# Changing a nanobody against YbeY, residue by residue

The target is the bacterial endoribonuclease YbeY.

Target sequence: MNSETFTITNKTKGALPSVPFAKIKDIAMGKGYSLSLVFIGERRSKKLNGSYRNKNKSTNVLSFTLDKKNGEIFITPAVVKKQTKKFGRNFQNLVAFLFIHGLMHLKGMDHGSTMERAEQKLRKQFGI

Starting nanobody, numbered sequentially along its chain: DVQLVESGGGLVQPGGSLRLSCAASGRTDSIYIMGWFRQAPGKEREFIGAITLISGSTYYAVSEKGRFTISRDNSKNTLYLQMNSLRPEDTAVYYCAAQRPLLSIYKEENYDYWGQGTLVTVSS

Backbone model:
């Protein structure tokens, strides 16, 4: 569902998982924050990860702050599907898990106990 | 290694319309944001708007809302700026710019590549 402050773009052939992305975004970032969520293939993920983080490999999620009230999150379903066993989560749940992780990075949180607690609080609210 | 060339500038009467083009060439697969800026005589360069090239999302300066539209032709690596209801204060040199990293879209220092600019004159 697209709105003035939340858009989803699917650049893959697969169906989008049934996750309440917009509601999670509004609670995590506020309704005034503009977020673009993009589902991409592994080739595009590898290019983005290489250009932005100097890593020549695909990855499950990337977050980019465009300005104080705008951001983009890229999720690579093909990578996520390969990681379901590692995370102990089915595909739909893992996508939601990684989306929440990406939102915490857009909030400017660094890895650590504070970020982990914020993630857990949000995941608990949505049963993730 | 990325070249940007603007075109489409010229003289137009107040209330008129103009469409600017920006052709990108070279290693264009490394670009993630393209934007438009302008600089009126004696003023600082100002942000007009930008497009993120993967999602196609567009972002505009508040002052330009509703009059200007950014679009692109994926097959031609060309960015467009459609300008409507032009006013004399829109007279400026218009620049196309591009970023490799996904950074703040309105800060000109984040743009790695710049075109030469195209002059737009709005005069009766």
């Amino acid at each position: 569902m697209n709105s003035e402050t939340f858009t989803i773009t699917n650049k893959t052939k697969g169906a989008l998982p049934s996750v309440p992305f917009a509601k999670i975004k509004d609670i995590a970032m506020g309704k005034g924050y503009s977020l673009s969520l993009v589902f991409i293939g592994e080739r595009r993920s590898k290019k983005l990860n290489g250009s932005y983080r100097n890593k020549n490999k695909s990855t499950n999620v990337l977050s980019f702050t465009l300005d104080k009230k705008n951001g983009e999150i890229f999720i690579t379903p093909a990578v996520v599907k390969k990681q379901t066993k590692k995370f102990g989560r089915n595909f739909q749940n893992l996508v939601a898990f990684l989306f929440i992780h990406g939102l915490m990075h857009l909030k400017g949180m660094d890895h650590g106990s504070t970020m982990e607690r914020a993630e857990q609080k949000l995941r608990k609210q949505f049963g993730i | 290694d990325v070249q940007l060339v603007e075109s489409g500038g010229g003289l137009v009467q107040p209330g008129g319309s103009l469409r600017l083009s920006c052709a990108a060439s070279g290693r264009t697969d490394s670009i993630y944001i393209m934007g438009w800026f302008r600089q009126a005589p004696g003023k600082e360069r100002e942000f007009i708007g930008a497009i993120t090239l993967i999602s196609g999302s567009t972002y505009y300066a508040v002052s330009e809302k509703g009059r200007f539209t950014i679009s692109r032709d994926n097959s031609k690596n060309t960015l467009y700026l459609q300008m409507n209801s032009l006013r004399p204060e829109d007279t400026a040199v218009y620049y196309c710019a591009a970023q490799r990293p996904l950074l703040s879209i309105y800060k000109e220092e984040n743009y790695d590549y710049w075109g030469q600019g195209t002059l737009v004159t709005v005069s009766s």

All the structures and binding effects here are computed predictions, not measurements.

1. Would you expect T52R to destabilise the binder–target complex? Yes, it is predicted to be far less stable than with the starting design. In the binder's CDR2 loop, T52 rests against target L66 and E72 and hydrogen-bonds to E72. Arginine might seem a natural partner for that glutamate, but the mutant has no reliable modelled placement, perhaps because the long side chain lacks room.

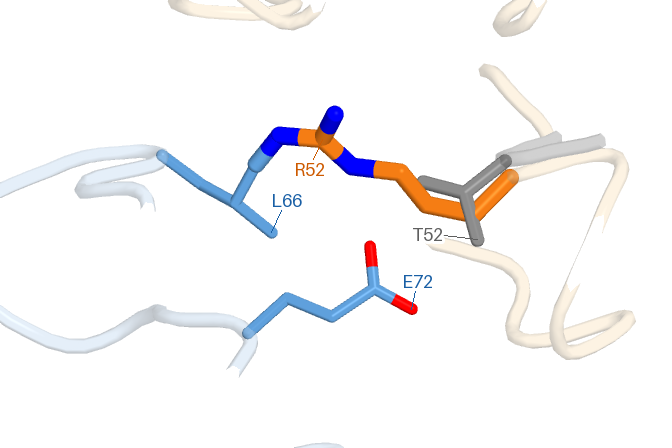
T52R near target L66 and E72, with the old side chain in gray, the new one in orange and target residues in blue. Each close-up shows one of several predicted models, with close polar atoms joined by dashes; a bond that most other predictions lack is treated as absent in the text.

2. Does S55N, also in CDR2, affect how the binder binds? It seems to: predicted binding weakens sharply. Binder S55 hydrogen-bonds to target E72, and with asparagine the complex cannot be modelled with confidence. A small hydroxyl group may fit where a larger polar group does not.

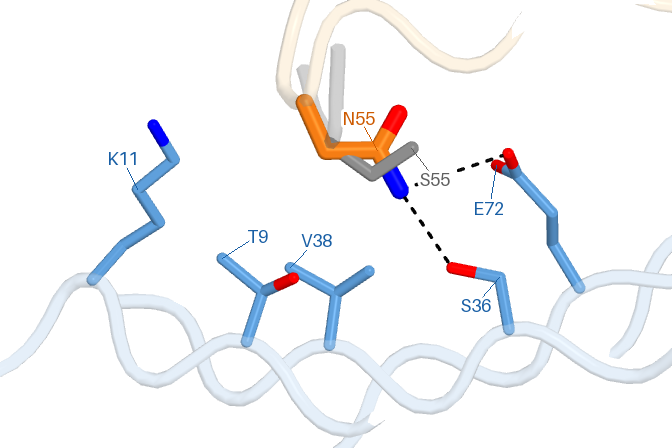
S55N with target T9, K11, S36, V38 and E72.

3. How does S104L, in CDR3, change affinity for the target? It is predicted to raise it, and this mutant becomes the current lead. The serine's hydrogen bond to the backbone of target L66 gives way to leucine packing against target T65. Covering the threonine's nonpolar surface may be worth more than that bond.

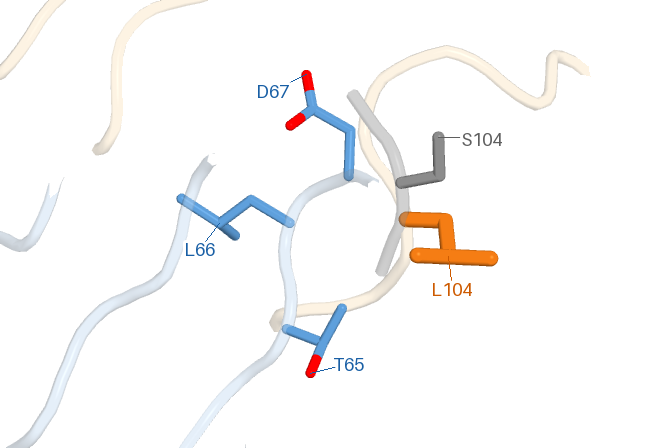
S104L with target T65, L66 and D67.

4. Claim: the I33Y mutant binds better than the current lead. Agree or disagree? Disagree; it is predicted to bind far worse. In CDR1, I33 only grazes target L66, yet tyrosine leaves the binding arrangement uncertain. So slight a contact does not explain the loss, though the ring might crowd neighbouring loops.

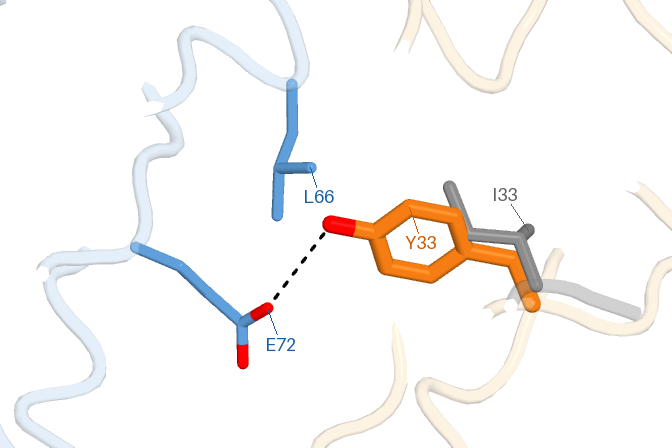
I33Y with target L66 and E72.

5. If we introduce L104D, should we expect the binder to improve? No, expect a steep decline. Leucine lies against target T65, whereas the aspartate mutant yields no dependable model of the complex. A charged group probably suits this packing role poorly, and nearby target D67 could repel it.

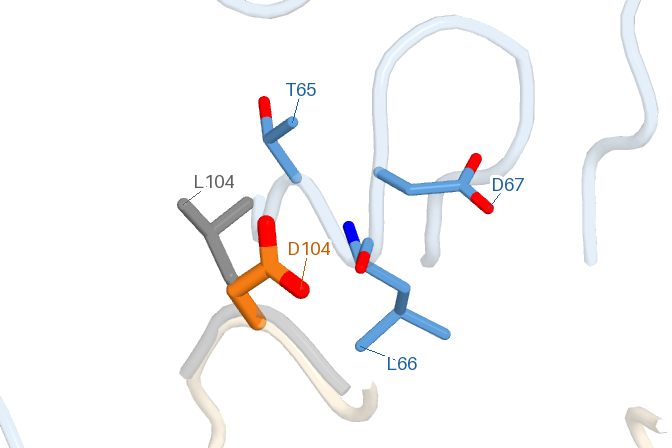
L104D with target T65, L66 and D67.

6. How would you describe the impact of Y59H on binding? Negative, according to the prediction. In the current lead's CDR2, Y59 leans on target L66 and N70 and hydrogen-bonds to E72. The shorter histidine keeps only N70, now with a hydrogen bond. Binder T52 also loses its packing on target L66, and binder S57 its bond to target S36, suggesting that tyrosine helps seat the whole loop.

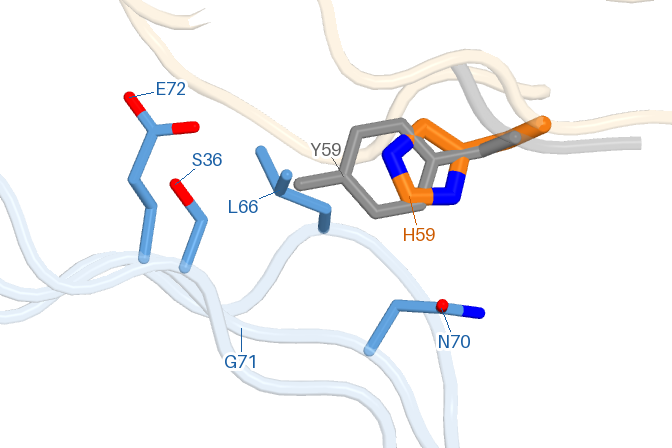
Y59H with target S36, L66, N70 and E72.

7. Would you expect I54P to destabilise the complex? Yes, computed stability falls a long way. This CDR2 isoleucine nestles among target K11, R44, L48 and F74, and its backbone hydrogen-bonds to K11. The proline mutant cannot be placed reliably. Proline offers less nonpolar reach and constrains the backbone, either of which could spoil the fit.

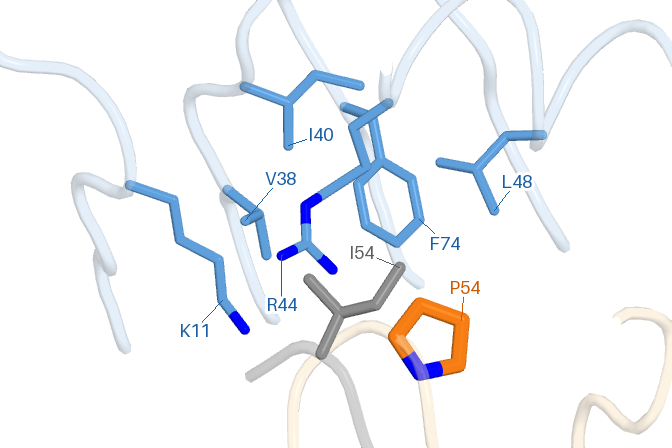
I54P with target K11, R44, L48 and F74.

8. Does L104T affect binding? It appears to: modelled binding weakens. Where leucine presses against target T65, threonine merely brushes T65 and L66. It is probably too short to cover the same surface.

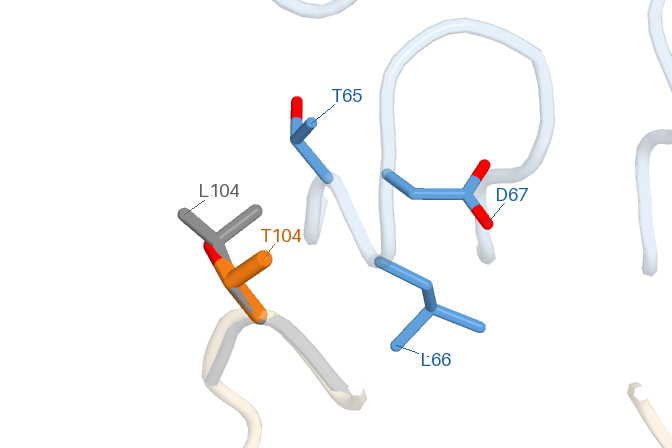
L104T with target T65, L66 and D67.

9. How does L104W change affinity? The prediction is that it lowers it. Tryptophan spreads beyond target T65 to L66, D67 and K68, but binder T52 stops packing against target L66. The large ring may shift the binder, gaining local contact at the expense of the fit elsewhere.

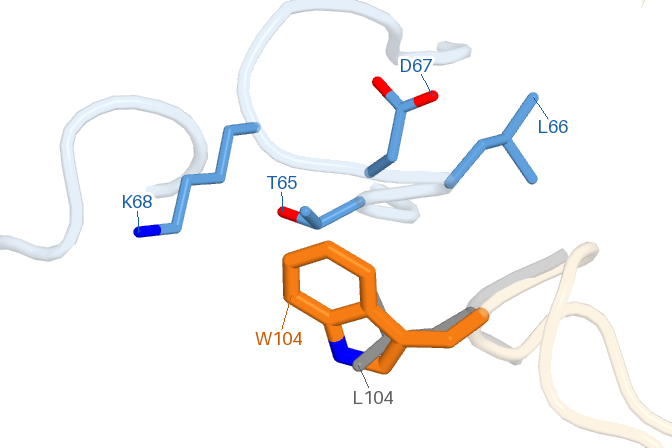
L104W with target T65, L66, D67 and K68.

10. Claim: I54Q makes a better binder than the current lead. Agree or disagree? Disagree; predicted binding is much worse. Isoleucine supplies a hydrophobic surface for target L48 and F74, and with glutamine no trustworthy bound structure emerges. A flexible, polar amide is probably a poor match for those nonpolar neighbours.

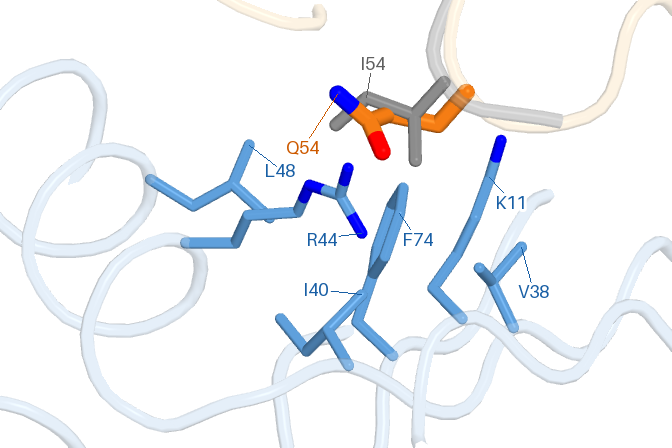
I54Q with target K11, R44, L48 and F74.

11. If we introduce L103G in CDR3, should the binder improve? Yes, improvement is expected, and the change joins S104L in the current lead. Leucine and glycine both only skim target T65 and L66, and binder L102 actually loses its packing against target F74. The contacts do not explain the gain, though glycine might let the loop adopt a less strained shape.

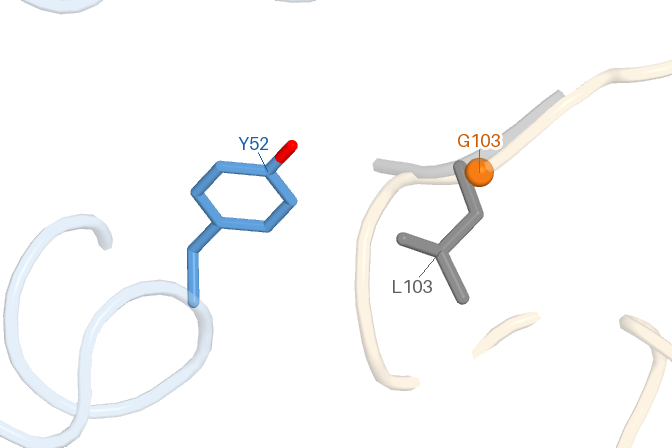
L103G with target Y52.

12. What is the impact of L102M on binding? Positive in the prediction, so this change is carried forward too. In the current lead, CDR3 residue L102 sits against target F64, while methionine reaches both F64 and F74. Its flexible, sulfur-containing side chain suits aromatic rings, and regaining F74 plausibly accounts for the benefit.

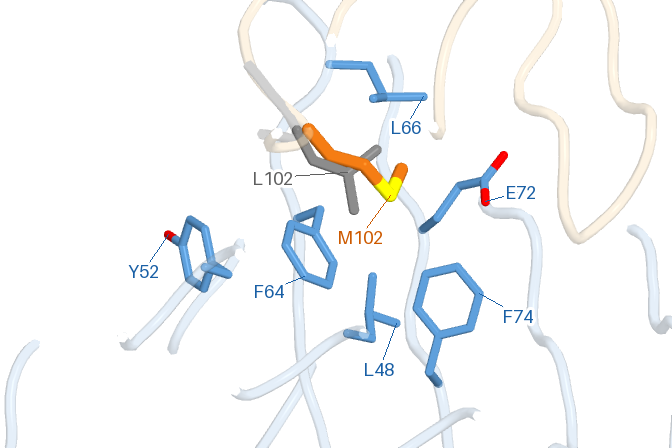
L102M with target L48, Y52, F64 and F74.

13. Would you expect K107E to destabilise the complex? Yes, a large loss of stability is predicted. K107 in CDR3 has no lasting contact with the target, yet the glutamate mutant has no convincing bound position. Direct contacts offer no explanation. Reversing the charge might disturb the loop or its approach to the target's acidic residues.

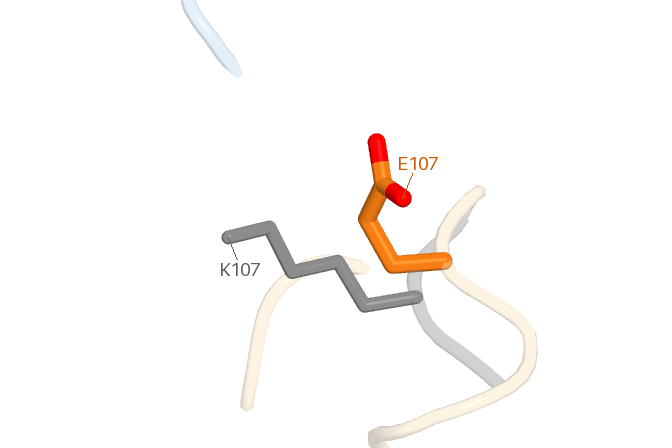
K107E, with no target residue close enough to draw.

14. Does S30T, in CDR1, affect how the binder binds? It doesn't appear to: predicted binding is about the same, and the current lead keeps serine. Neither side chain engages the target consistently. Binder K76 comes close to the similarly charged target K11 in the mutant, with no evident net cost.

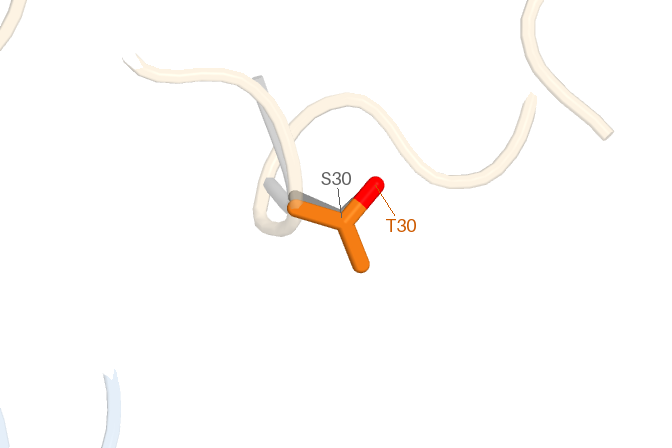
S30T, with no target residue close enough to draw.

15. How does Y106R change affinity? It leaves computed affinity roughly unchanged, so tyrosine stays. Both residues at this CDR3 position lie against target D67. Arginine adds a salt bridge to it, and binder I105 now touches it too. The cost of drawing charged groups away from water may cancel their attraction.

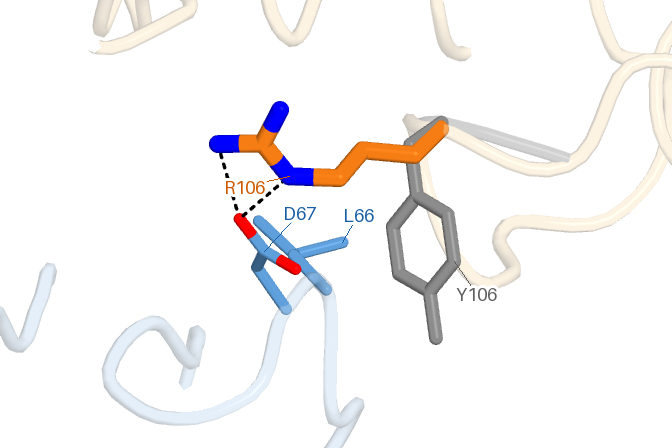
Y106R with target L66 and D67.

16. Claim: the I54W mutant outdoes the current lead. Agree or disagree? Disagree; it is modelled as a far weaker binder. Tryptophan keeps contact with target R44, L48 and F74 and adds I40. However, the backbone hydrogen bond to target K11 disappears, as does binder T52's packing on target L66. Together with proline and glutamine, this suggests that the site needs isoleucine's shape as well as its hydrophobicity.

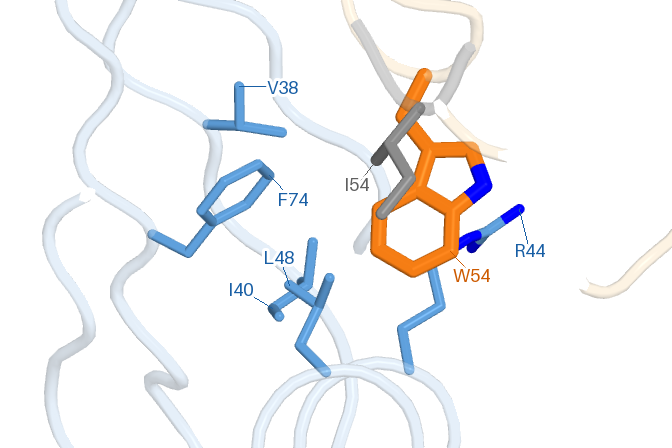
I54W with target I40, R44, L48 and F74.

17. If we introduce S55H, should we expect an improvement? No, expect a large decline. Like serine, histidine hydrogen-bonds to target E72, and it also bonds to target S36 and touches T9 and V38. But binder T52 loses both its bond to target E72 and its packing on L66. As with asparagine, extra bulk here probably unsettles CDR2.

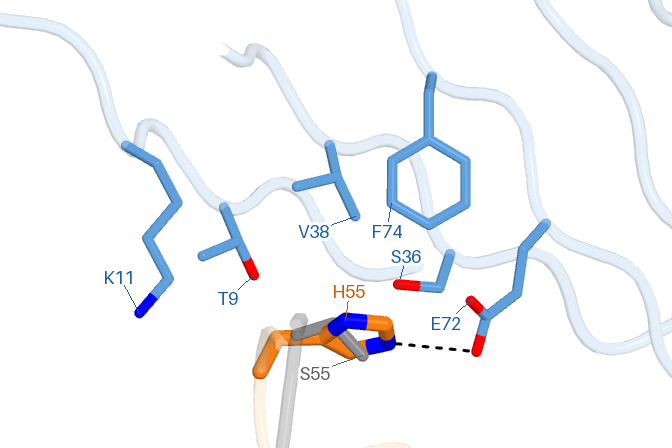
S55H with target T9, S36, V38 and E72.

18. How would you describe the impact of I105T on binding? It is predicted to be negative. In CDR3, I105 packs against target L66, and their backbones share a hydrogen bond. Threonine preserves both interactions and adds a bond to the L66 backbone, but binder Y59 loses its bond to target E72. That loss, or a more polar surface beside the target's leucine, may outweigh the addition.

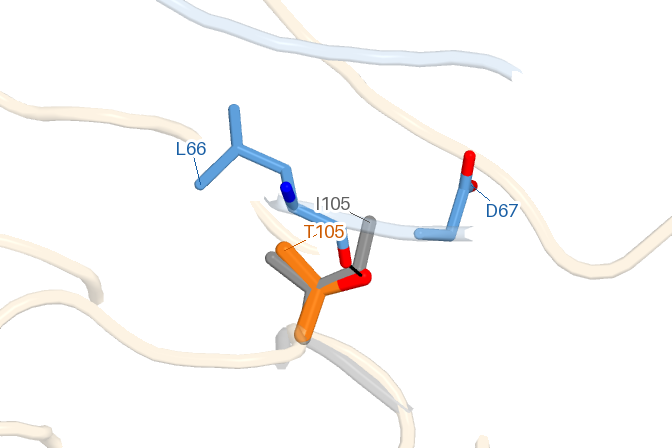
I105T with target L66 and D67.

The best design overall combines L102M, L103G and S104L, all in CDR3. It is predicted to bind far better than the starting nanobody, and its interface is modelled with confidence.

Final sequence: DVQLVESGGGLVQPGGSLRLSCAASGRTDSIYIMGWFRQAPGKEREFIGAITLISGSTYYAVSEKGRFTISRDNSKNTLYLQMNSLRPEDTAVYYCAAQRPMGLIYKEENYDYWGQGTLVTVSS

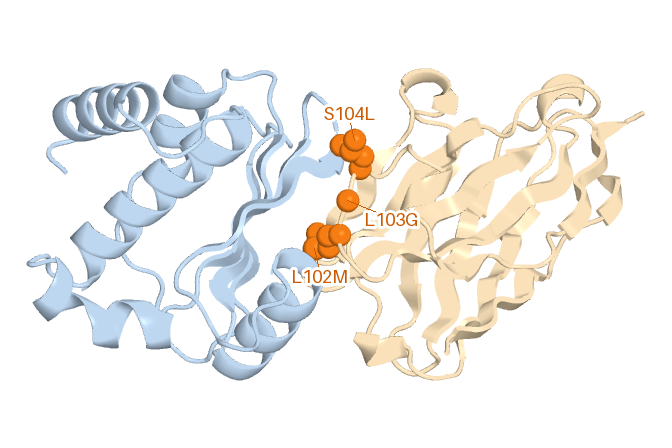
The whole final complex, with the target in pale blue, the binder in pale orange and the side chains that differ from the start as orange spheres.

So what does YbeY want from a binder? In CDR3, the predictions favour medium-sized nonpolar side chains along the target strand from F64 to D67. That means methionine at 102 against target F64 and F74, leucine at 104 against T65, and isoleucine at 105 against L66, where the backbones also pair. Glycine is preferred to leucine at 103, while tyrosine and arginine serve about equally at 106.

In CDR2, they favour the starting residues. Small hydroxyl side chains at 52 and 55 join tyrosine at 59 in hydrogen-bonding to target E72, and isoleucine at 54 fits against target R44, L48 and F74. The modelled interface also pairs binder D29 with target K47, binder Y32 with target L48 and binder S57 with target S36, though no mutant tests those positions.

The predictions argue against extra bulk at binder positions 33, 52 and 55, against replacing I54 or Y59, and against acidic residues at 104 or 107. Threonine at 104 or 105 and tryptophan at 104 are also disfavoured. Be wary of new contacts that come at the expense of CDR2's hold on target L66 and E72, since every mutant that visibly makes that trade is predicted to bind worse.